Tuning an antibody against a cupin protein

The target is a cupin type-2 domain-containing protein from Nitrobacteraceae. The site is a stretch of strands with acidic side chains and accessible backbone, bordered by loops.

Target sequence: MQKLFLTSIIAMLISSAHAQGITRDELKRADLTGKDMDVIVTIVTVLPGENLPRHIHPGEEVVYVLDGAMLELPDGSQRQFPTGAATINIRNVPHAEFKVAGDKALKMLTVHIVDKGKPVTEVVK

Starting antibody Fv: VH: QVQLVQSGAEVKKPGASVKVSCKAFGYTFTDYLIHWVRQAPGQGLEWVGWIRPKNGKTKYAQKFQGRVTMTRDTSISTAYMELSRLRSDDTAVYYCARQKVKKTGDGFDVWGQGTMVTVSS VL: DIQMTQSPSSVSASVGDRVTIACRASQDVEGFLNWYQQRPGKAPQLLIYAADNLQSGVPSRFSGSGSGTDFTLTINSLQPEDFATYYCQQTYWSPLTFGGGTKLEIK

Here is the predicted structure of the unmutated complex.
Amino acid sequence: MQKLFLTSIIAMLISSAHAQGITRDELKRADLTGKDMDVIVTIVTVLPGENLPRHIHPGEEVVYVLDGAMLELPDGSQRQFPTGAATINIRNVPHAEFKVAGDKALKMLTVHIVDKGKPVTEVVK
Amino acid sequence: QVQLVQSGAEVKKPGASVKVSCKAFGYTFTDYLIHWVRQAPGQGLEWVGWIRPKNGKTKYAQKFQGRVTMTRDTSISTAYMELSRLRSDDTAVYYCARQKVKKTGDGFDVWGQGTMVTVSS
Amino acid sequence: DIQMTQSPSSVSASVGDRVTIACRASQDVEGFLNWYQQRPGKAPQLLIYAADNLQSGVPSRFSGSGSGTDFTLTINSLQPEDFATYYCQQTYWSPLTFGGGTKLEIK
């Protein structure tokens, strides 16, 4: 049983992150039926050495790991984040921070179900 | 026998710097992070940061950023913490402690004996 | 920063008693919670890691439980060597933070 829960993993939508070895390929976007919220499907790739800061979302984030990687955690320890892992990050609950260690990129499918008119991701200190 | 042995007590004036050493014995130095933790007299524990001896990478608590530098010398299995621009509220016992790199959720299982740093005018 | 609140701040107890010490995190730290014992004039010693795992060499009268924000250290059948200060520590968020301590005194 993994002690580190996947809730420490960001999906993104930091509009400038693509230049730093984090890419976000938005696949689909739709209105959530009956709510003033968006549903956004994205492939996120994080290259080795890139840091995902602590952040929140104005709604839920579903993460499924397409290609796992080794992560460096805030306490400096390292843990394999496995292919096929899944997690849900809850509205306004801070998650992350981690850095992708080793030689493999981390690749995730993310779904954000978030309030319209707000940034999908807000970095917290 | 696994242990961390620290340098002796230091007395400093405000504005000076101090460098504390932490020598590891009885284990593979590069398999463990070294954390630094301080404790002011009669007070609780405060995390300062960590260093990864294998590559020298560090992380510091924000309140020490710009004043603390952690280094290591793997050839003698020794970690160092230097704190600059000392002030009276830096008076504390400074501990080093290890944590296994490849075991997430582990605690600090071995601690040095502590180094008292006194800052007084 | 994540605030770690320990209660009680001190407790008086007799050899043979059961003592429970609480630690509450200001945000979810999942299971990344450690417990340390510190005797006067000594470095802290690890008792429990990852909320409920007993460190090697620590007597089985110590146990940890909890997840998320609420954690407990229990000491069954206190021994004379257990009179010390106990600290919880979260390692999920940076900076790593400790609770304020619980002093366990003999009565």

Numbering is sequential along each chain. Binder residues carry VH or VL, and unprefixed residues are the target's. At the start, both chains gather around Asp75, while VH forms salt bridges with Glu72 and Glu97. All structures and binding effects here come from computation, not measurement.

1. How does VH G105I + VL D52S stack up against the starting design? Far behind, by prediction, so the start remains the working design. VH Gly105 grazes Asp75, VL Asp52 has no lasting contact, and the variant cannot be placed reliably. A branched isoleucine may crowd or stiffen CDR-H3, though neither substitution is tested alone.

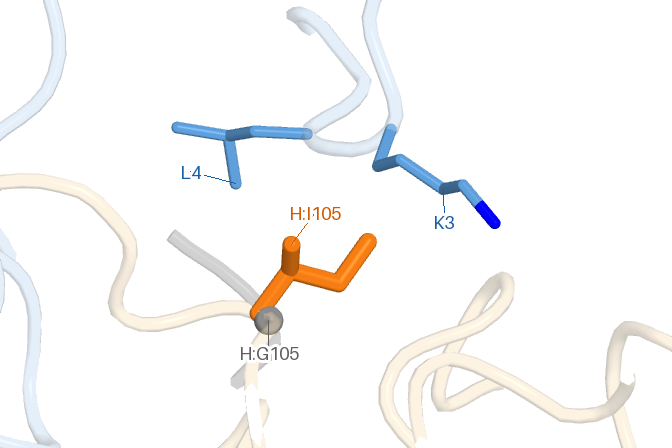
VH G105I is overlaid on the earlier pose near Lys3 and Leu4, with the old residue gray, the new orange and the target's blue. The close-ups each come from a single predicted structure, whose polar contacts are dashed; the text goes by what most predictions agree on, which may be fewer bonds.

2. How would VH H35N + VL E30Y change the interaction? It is predicted to weaken greatly. VH His35 rests against Asp75 and hydrogen-bonds to its backbone, whereas VL Glu30 has no regular partner. No dependable complex emerges, plausibly because the shorter asparagine cannot reach, although the tyrosine may contribute.

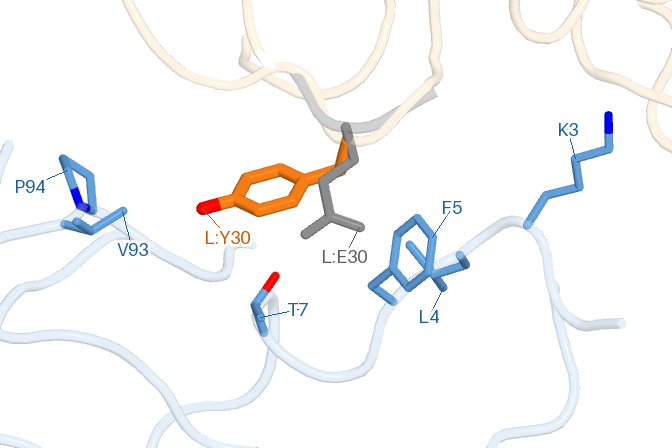
VL E30Y is overlaid on the earlier pose near Phe5, Val93 and Pro94.

3. After VH K57H, how well does the antibody bind? Better, the prediction says, and this becomes the working design. In CDR-H2, VH Lys57 forms a salt bridge with Glu72 but lies near the positive Lys99. Histidine hydrogen-bonds to both, so a largely neutral ring probably relieves repulsion while keeping a polar link.

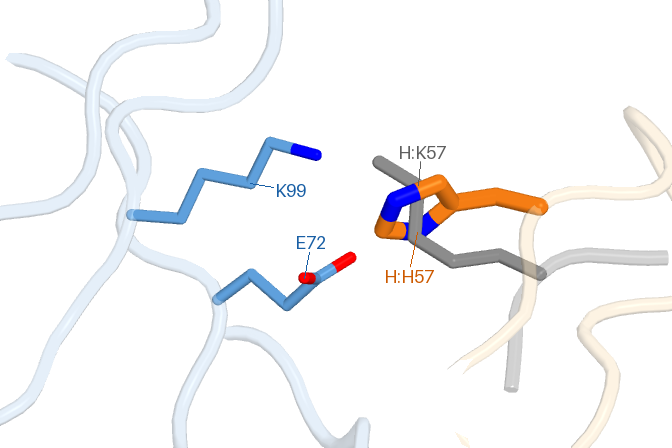
VH K57H appears with Glu72 and Lys99.

4. If VH K59D were made, would binding suffer? Yes, predicted binding falls sharply. VH Lys59 in CDR-H2 forms a salt bridge with Glu97. Aspartate would set acid against acid, a likely reason the variant finds no convincing position.

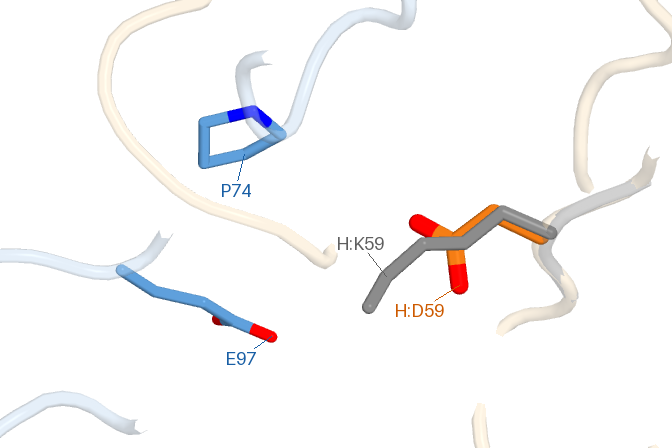
VH K59D is overlaid on the earlier pose near Pro74 and Glu97.

5. How does VH L33D + VH Q99R + VH T104E + VL L96Y compare with the working design? It is predicted to trail badly. VH Leu33 touches Gly76, VH Thr104 touches Leu73, and VH Gln99 and VL Leu96 meet Asp75. The variant's placement is uncertain. Added acids and bulk around Asp75 could each hurt, but their effects cannot be separated.

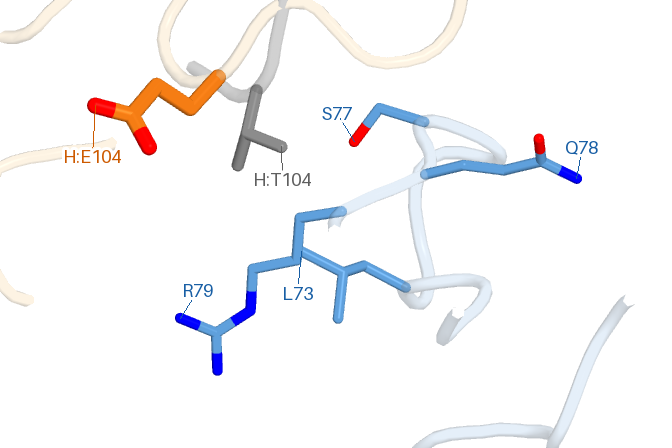
VH T104E is overlaid on the earlier pose near Leu73, Ser77 and Arg79.

6. What would VH T104P do to the interaction? Little change is predicted, and the working design stays. Threonine at this CDR-H3 position lies against Leu73. Proline also reaches Ser77 and Arg79, and VL Phe32 settles against Leu73, yet the extra packing brings no clear benefit.

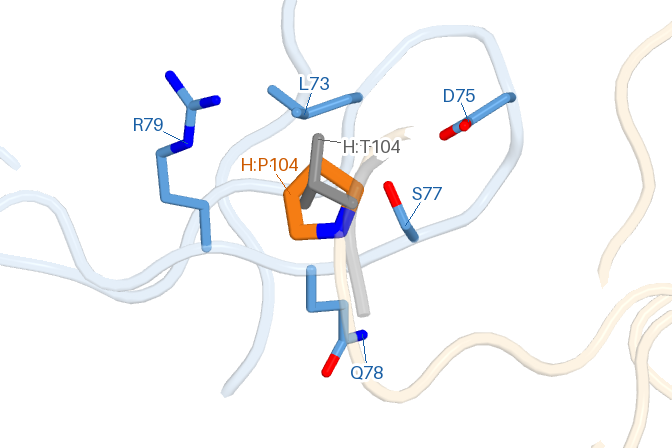
VH T104P appears with Leu73, Ser77 and Arg79.

7. After VH L33V + VH W50P + VH K100L + VL L96G, how well does the antibody bind? Far less well, by prediction. VH Trp50 covers Glu72, Asp75 and Gly76 and hydrogen-bonds to the Pro74 backbone. Proline offers neither that broad surface nor a donor. The leucines against Gly76 and Asp75 also shrink, while VH Lys100 only brushes Ser77. Lost packing probably explains why no reliable complex results.

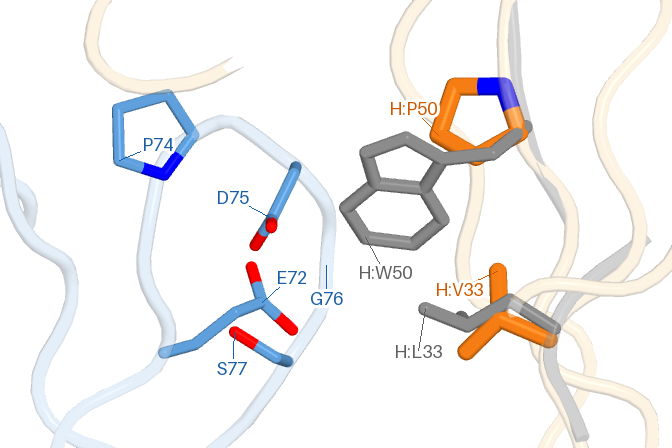
VH W50P and VH L33V are overlaid on the earlier pose near Glu72, Asp75 and Gly76.

8. Would binding suffer with VH K59Y? Yes, a large loss is predicted. Tyrosine cannot replace the salt bridge to Glu97, and the variant's position is doubtful. Since neutral and acidic replacements both fare badly, the positive charge seems to matter.

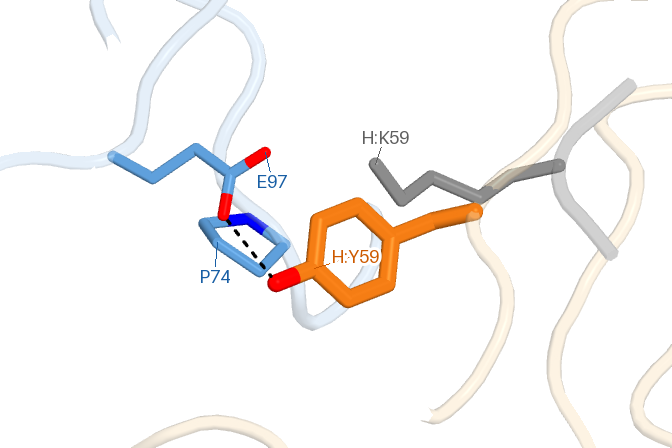
VH K59Y appears with Pro74 and Glu97.

9. Where does VH N55S + VL E30R stand against the working design? Far behind in predicted binding. Neither VH Asn55 in CDR-H2 nor VL Glu30 in CDR-L1 holds the target steadily, and the variant gives no trustworthy structure. The contacts do not explain this loss.

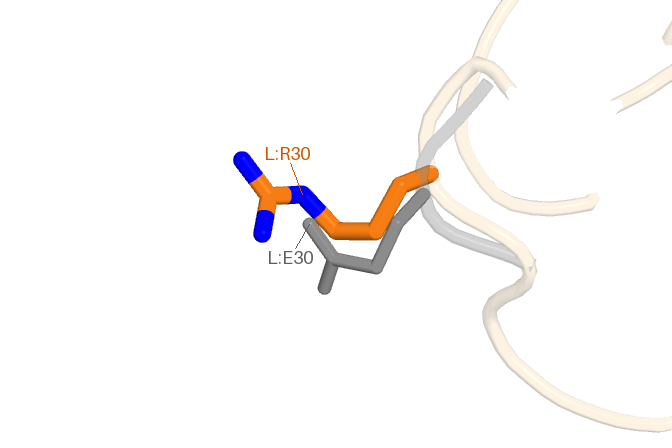
VL E30R is overlaid on the earlier pose, with no target residue close enough to draw.

10. How would VH H57G + VH K103F affect the interaction? It is expected to weaken severely. Glycine removes the ring that hydrogen-bonds to Glu72 and Lys99, whereas VH Lys103 only skims Ser77. The missing ring is the likelier cause, but the variant cannot be placed well enough to tell.

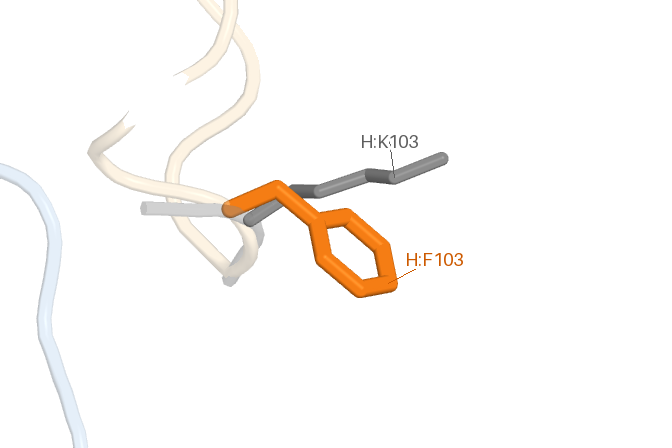
VH K103F is overlaid on the earlier pose, with no target residue in drawing range.

11. With VH K100H + VH T104S, how well does the antibody bind? Predicted binding improves, and both CDR-H3 substitutions are kept. VH His100 brushes Ser77 just as lysine does. VH Ser104 trades packing against Leu73 for light touches on Leu73, Asp75, Ser77 and Arg79, and VH Val101 loses its packing against Gln78. These looser contacts leave the gain unexplained.

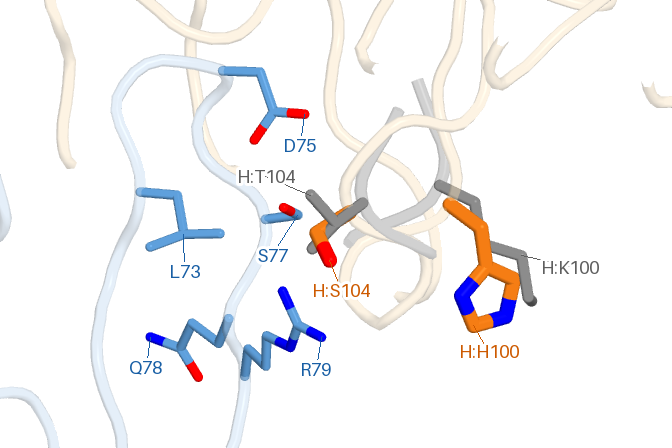
VH T104S and VH K100H appear with Leu73, Ser77 and Arg79.

12. If VH L33Y + VH S104T + VL F32W + VL T91L were made, would binding suffer? Yes, heavily, according to the prediction. VH Leu33 lies against Gly76, and the other three sit lightly along the stretch from Leu73 to Arg79. Every replacement is larger, so crowding may be why no clear arrangement emerges. Threonine, tolerated earlier, is the least likely cause.

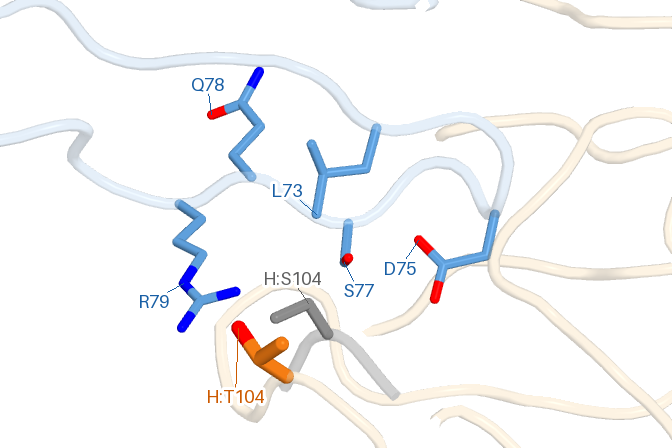
VH S104T is overlaid on the earlier pose near Leu73, Asp75 and Arg79.

13. How does VH S104P + VH D106S stack up against the working design? It is predicted to come out ahead and takes its place. VH Pro104 turns light touches into packing against Leu73 and Ser77, and the VL Ser94 backbone gains a hydrogen bond to Glu97. VH position 106 has no steady contact either way. Since proline alone only matches threonine in variant 6, removing an acid near this acidic site may contribute.

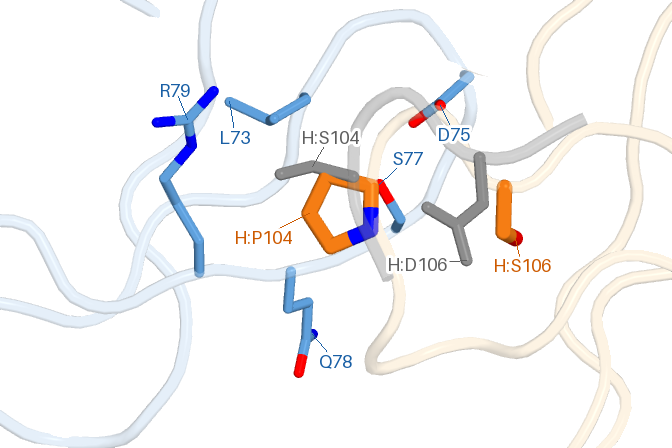
VH S104P and VH D106S appear with Leu73, Asp75 and Ser77.

14. How would VH L33N + VH W50H + VH V101N + VL W93Y change the interaction? It would weaken, by prediction. VH His50 keeps tryptophan's packing against Asp75 and Gly76 but loses Glu72 and the Pro74 hydrogen bond. VL Tyr93 keeps Arg54 but loses Pro94 and His95, and VL Ser94 releases Glu97. VH Asn101 preserves the backbone pairing with Gln78. A new hydrogen bond from VH Asn33 to the Gly76 backbone and added packing of VH Arg52 against Glu72 apparently cannot compensate.

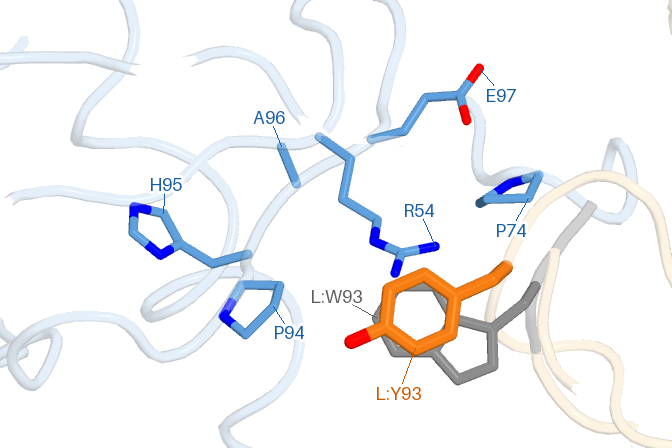
VL W93Y appears with Arg54, Pro94 and His95.

15. After VH Q99G, how well does the antibody bind? Better than before, as computed, and the substitution is carried forward. VH Gln99 in CDR-H3 touches and hydrogen-bonds to Asp75. Glycine gives up both contacts, while VH Val101 regains packing against Gln78. Extra room or flexibility may let the loop seat better.

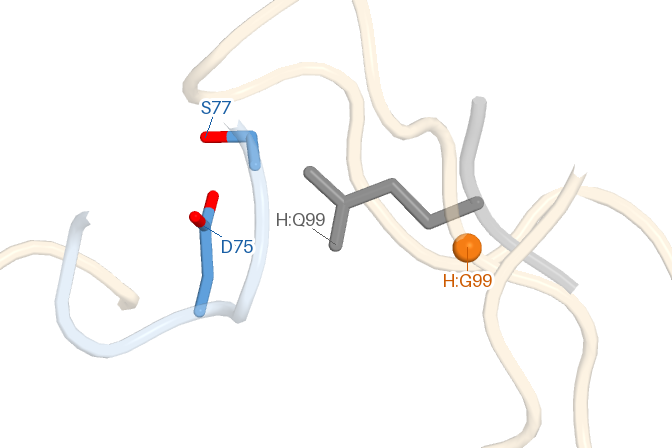
VH Q99G appears with Asp75 and Ser77.

16. Would VH P53A + VH N55S + VL E30R + VL W93G hurt binding? No, predicted binding improves, and all four are kept. VL Trp93 lies against Arg54, Pro94 and His95, whereas glycine merely skims the target. VL Arg30 gains a hydrogen bond to the Pro94 backbone, VL Ile2 meets Arg54, and VL Asp1 and VL Gln27 bond to the Lys125 backbone. Neither substituted VH position makes steady contact, and packing fades between VH Val101 and Gln78 and between VL Phe32 and Leu73. Two of these substitutions fare badly as variant 9, so context matters: removing the tryptophan may let VL settle differently.

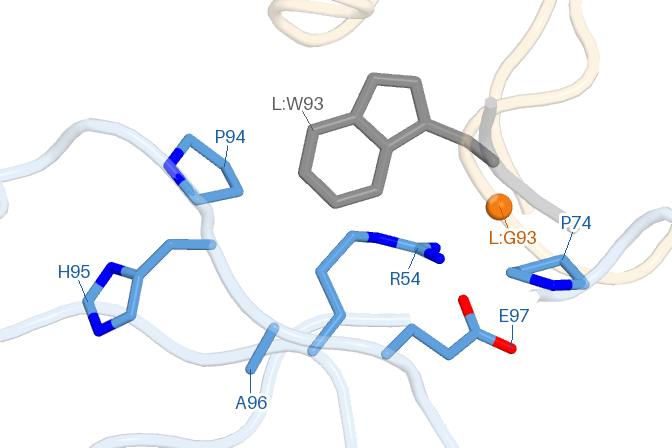
VL W93G appears with Arg54, Pro94 and His95.

Variant 16 is the best overall, predicted to bind far better than the start. It carries VH P53A + N55S + K57H + Q99G + K100H + T104P + D106S and VL E30R + W93G.

Final sequence: VH: QVQLVQSGAEVKKPGASVKVSCKAFGYTFTDYLIHWVRQAPGQGLEWVGWIRAKSGHTKYAQKFQGRVTMTRDTSISTAYMELSRLRSDDTAVYYCARGHVKKPGSGFDVWGQGTMVTVSS VL: DIQMTQSPSSVSASVGDRVTIACRASQDVRGFLNWYQQRPGKAPQLLIYAADNLQSGVPSRFSGSGSGTDFTLTINSLQPEDFATYYCQQTYGSPLTFGGGTKLEIK

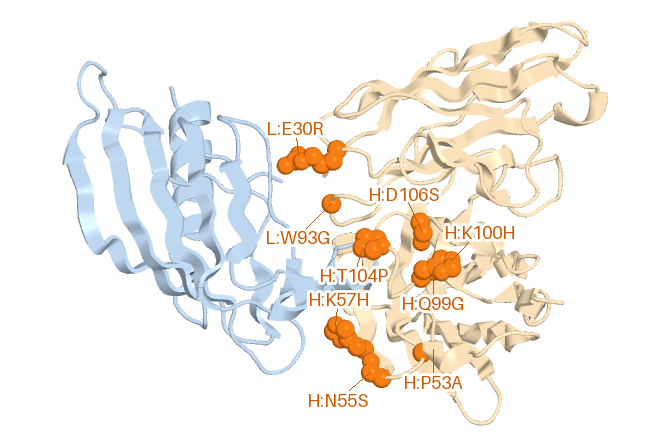
The final complex shows the target in pale blue and the binder in pale orange, with side chains that differ from the start as orange spheres.

The predictions favor a binder that closely fits the stretch from Glu72 to Gln78. VH Trp50 supplies a broad aromatic face, VH His35 a backbone hydrogen bond at Asp75, and VH Arg52 a positive charge for Glu72, with VH Leu33 and VL Leu96 adding moderate nonpolar bulk. Histidine is preferred at VH 57 and lysine at VH 59, although neither is among the final steady contacts.

In CDR-H3, they favor glycine at VH 99 and 105, backbone pairing at VH 101 and, alongside VH Ser106, proline at VH 104. On the neighboring loops, they favor VL Arg30 in a combination that includes VL Gly93. They disfavor removing the charge at VH 59 and, less certainly because the substitutions come in groups, shrinking VH Trp50 or adding acids or bulk around Asp75.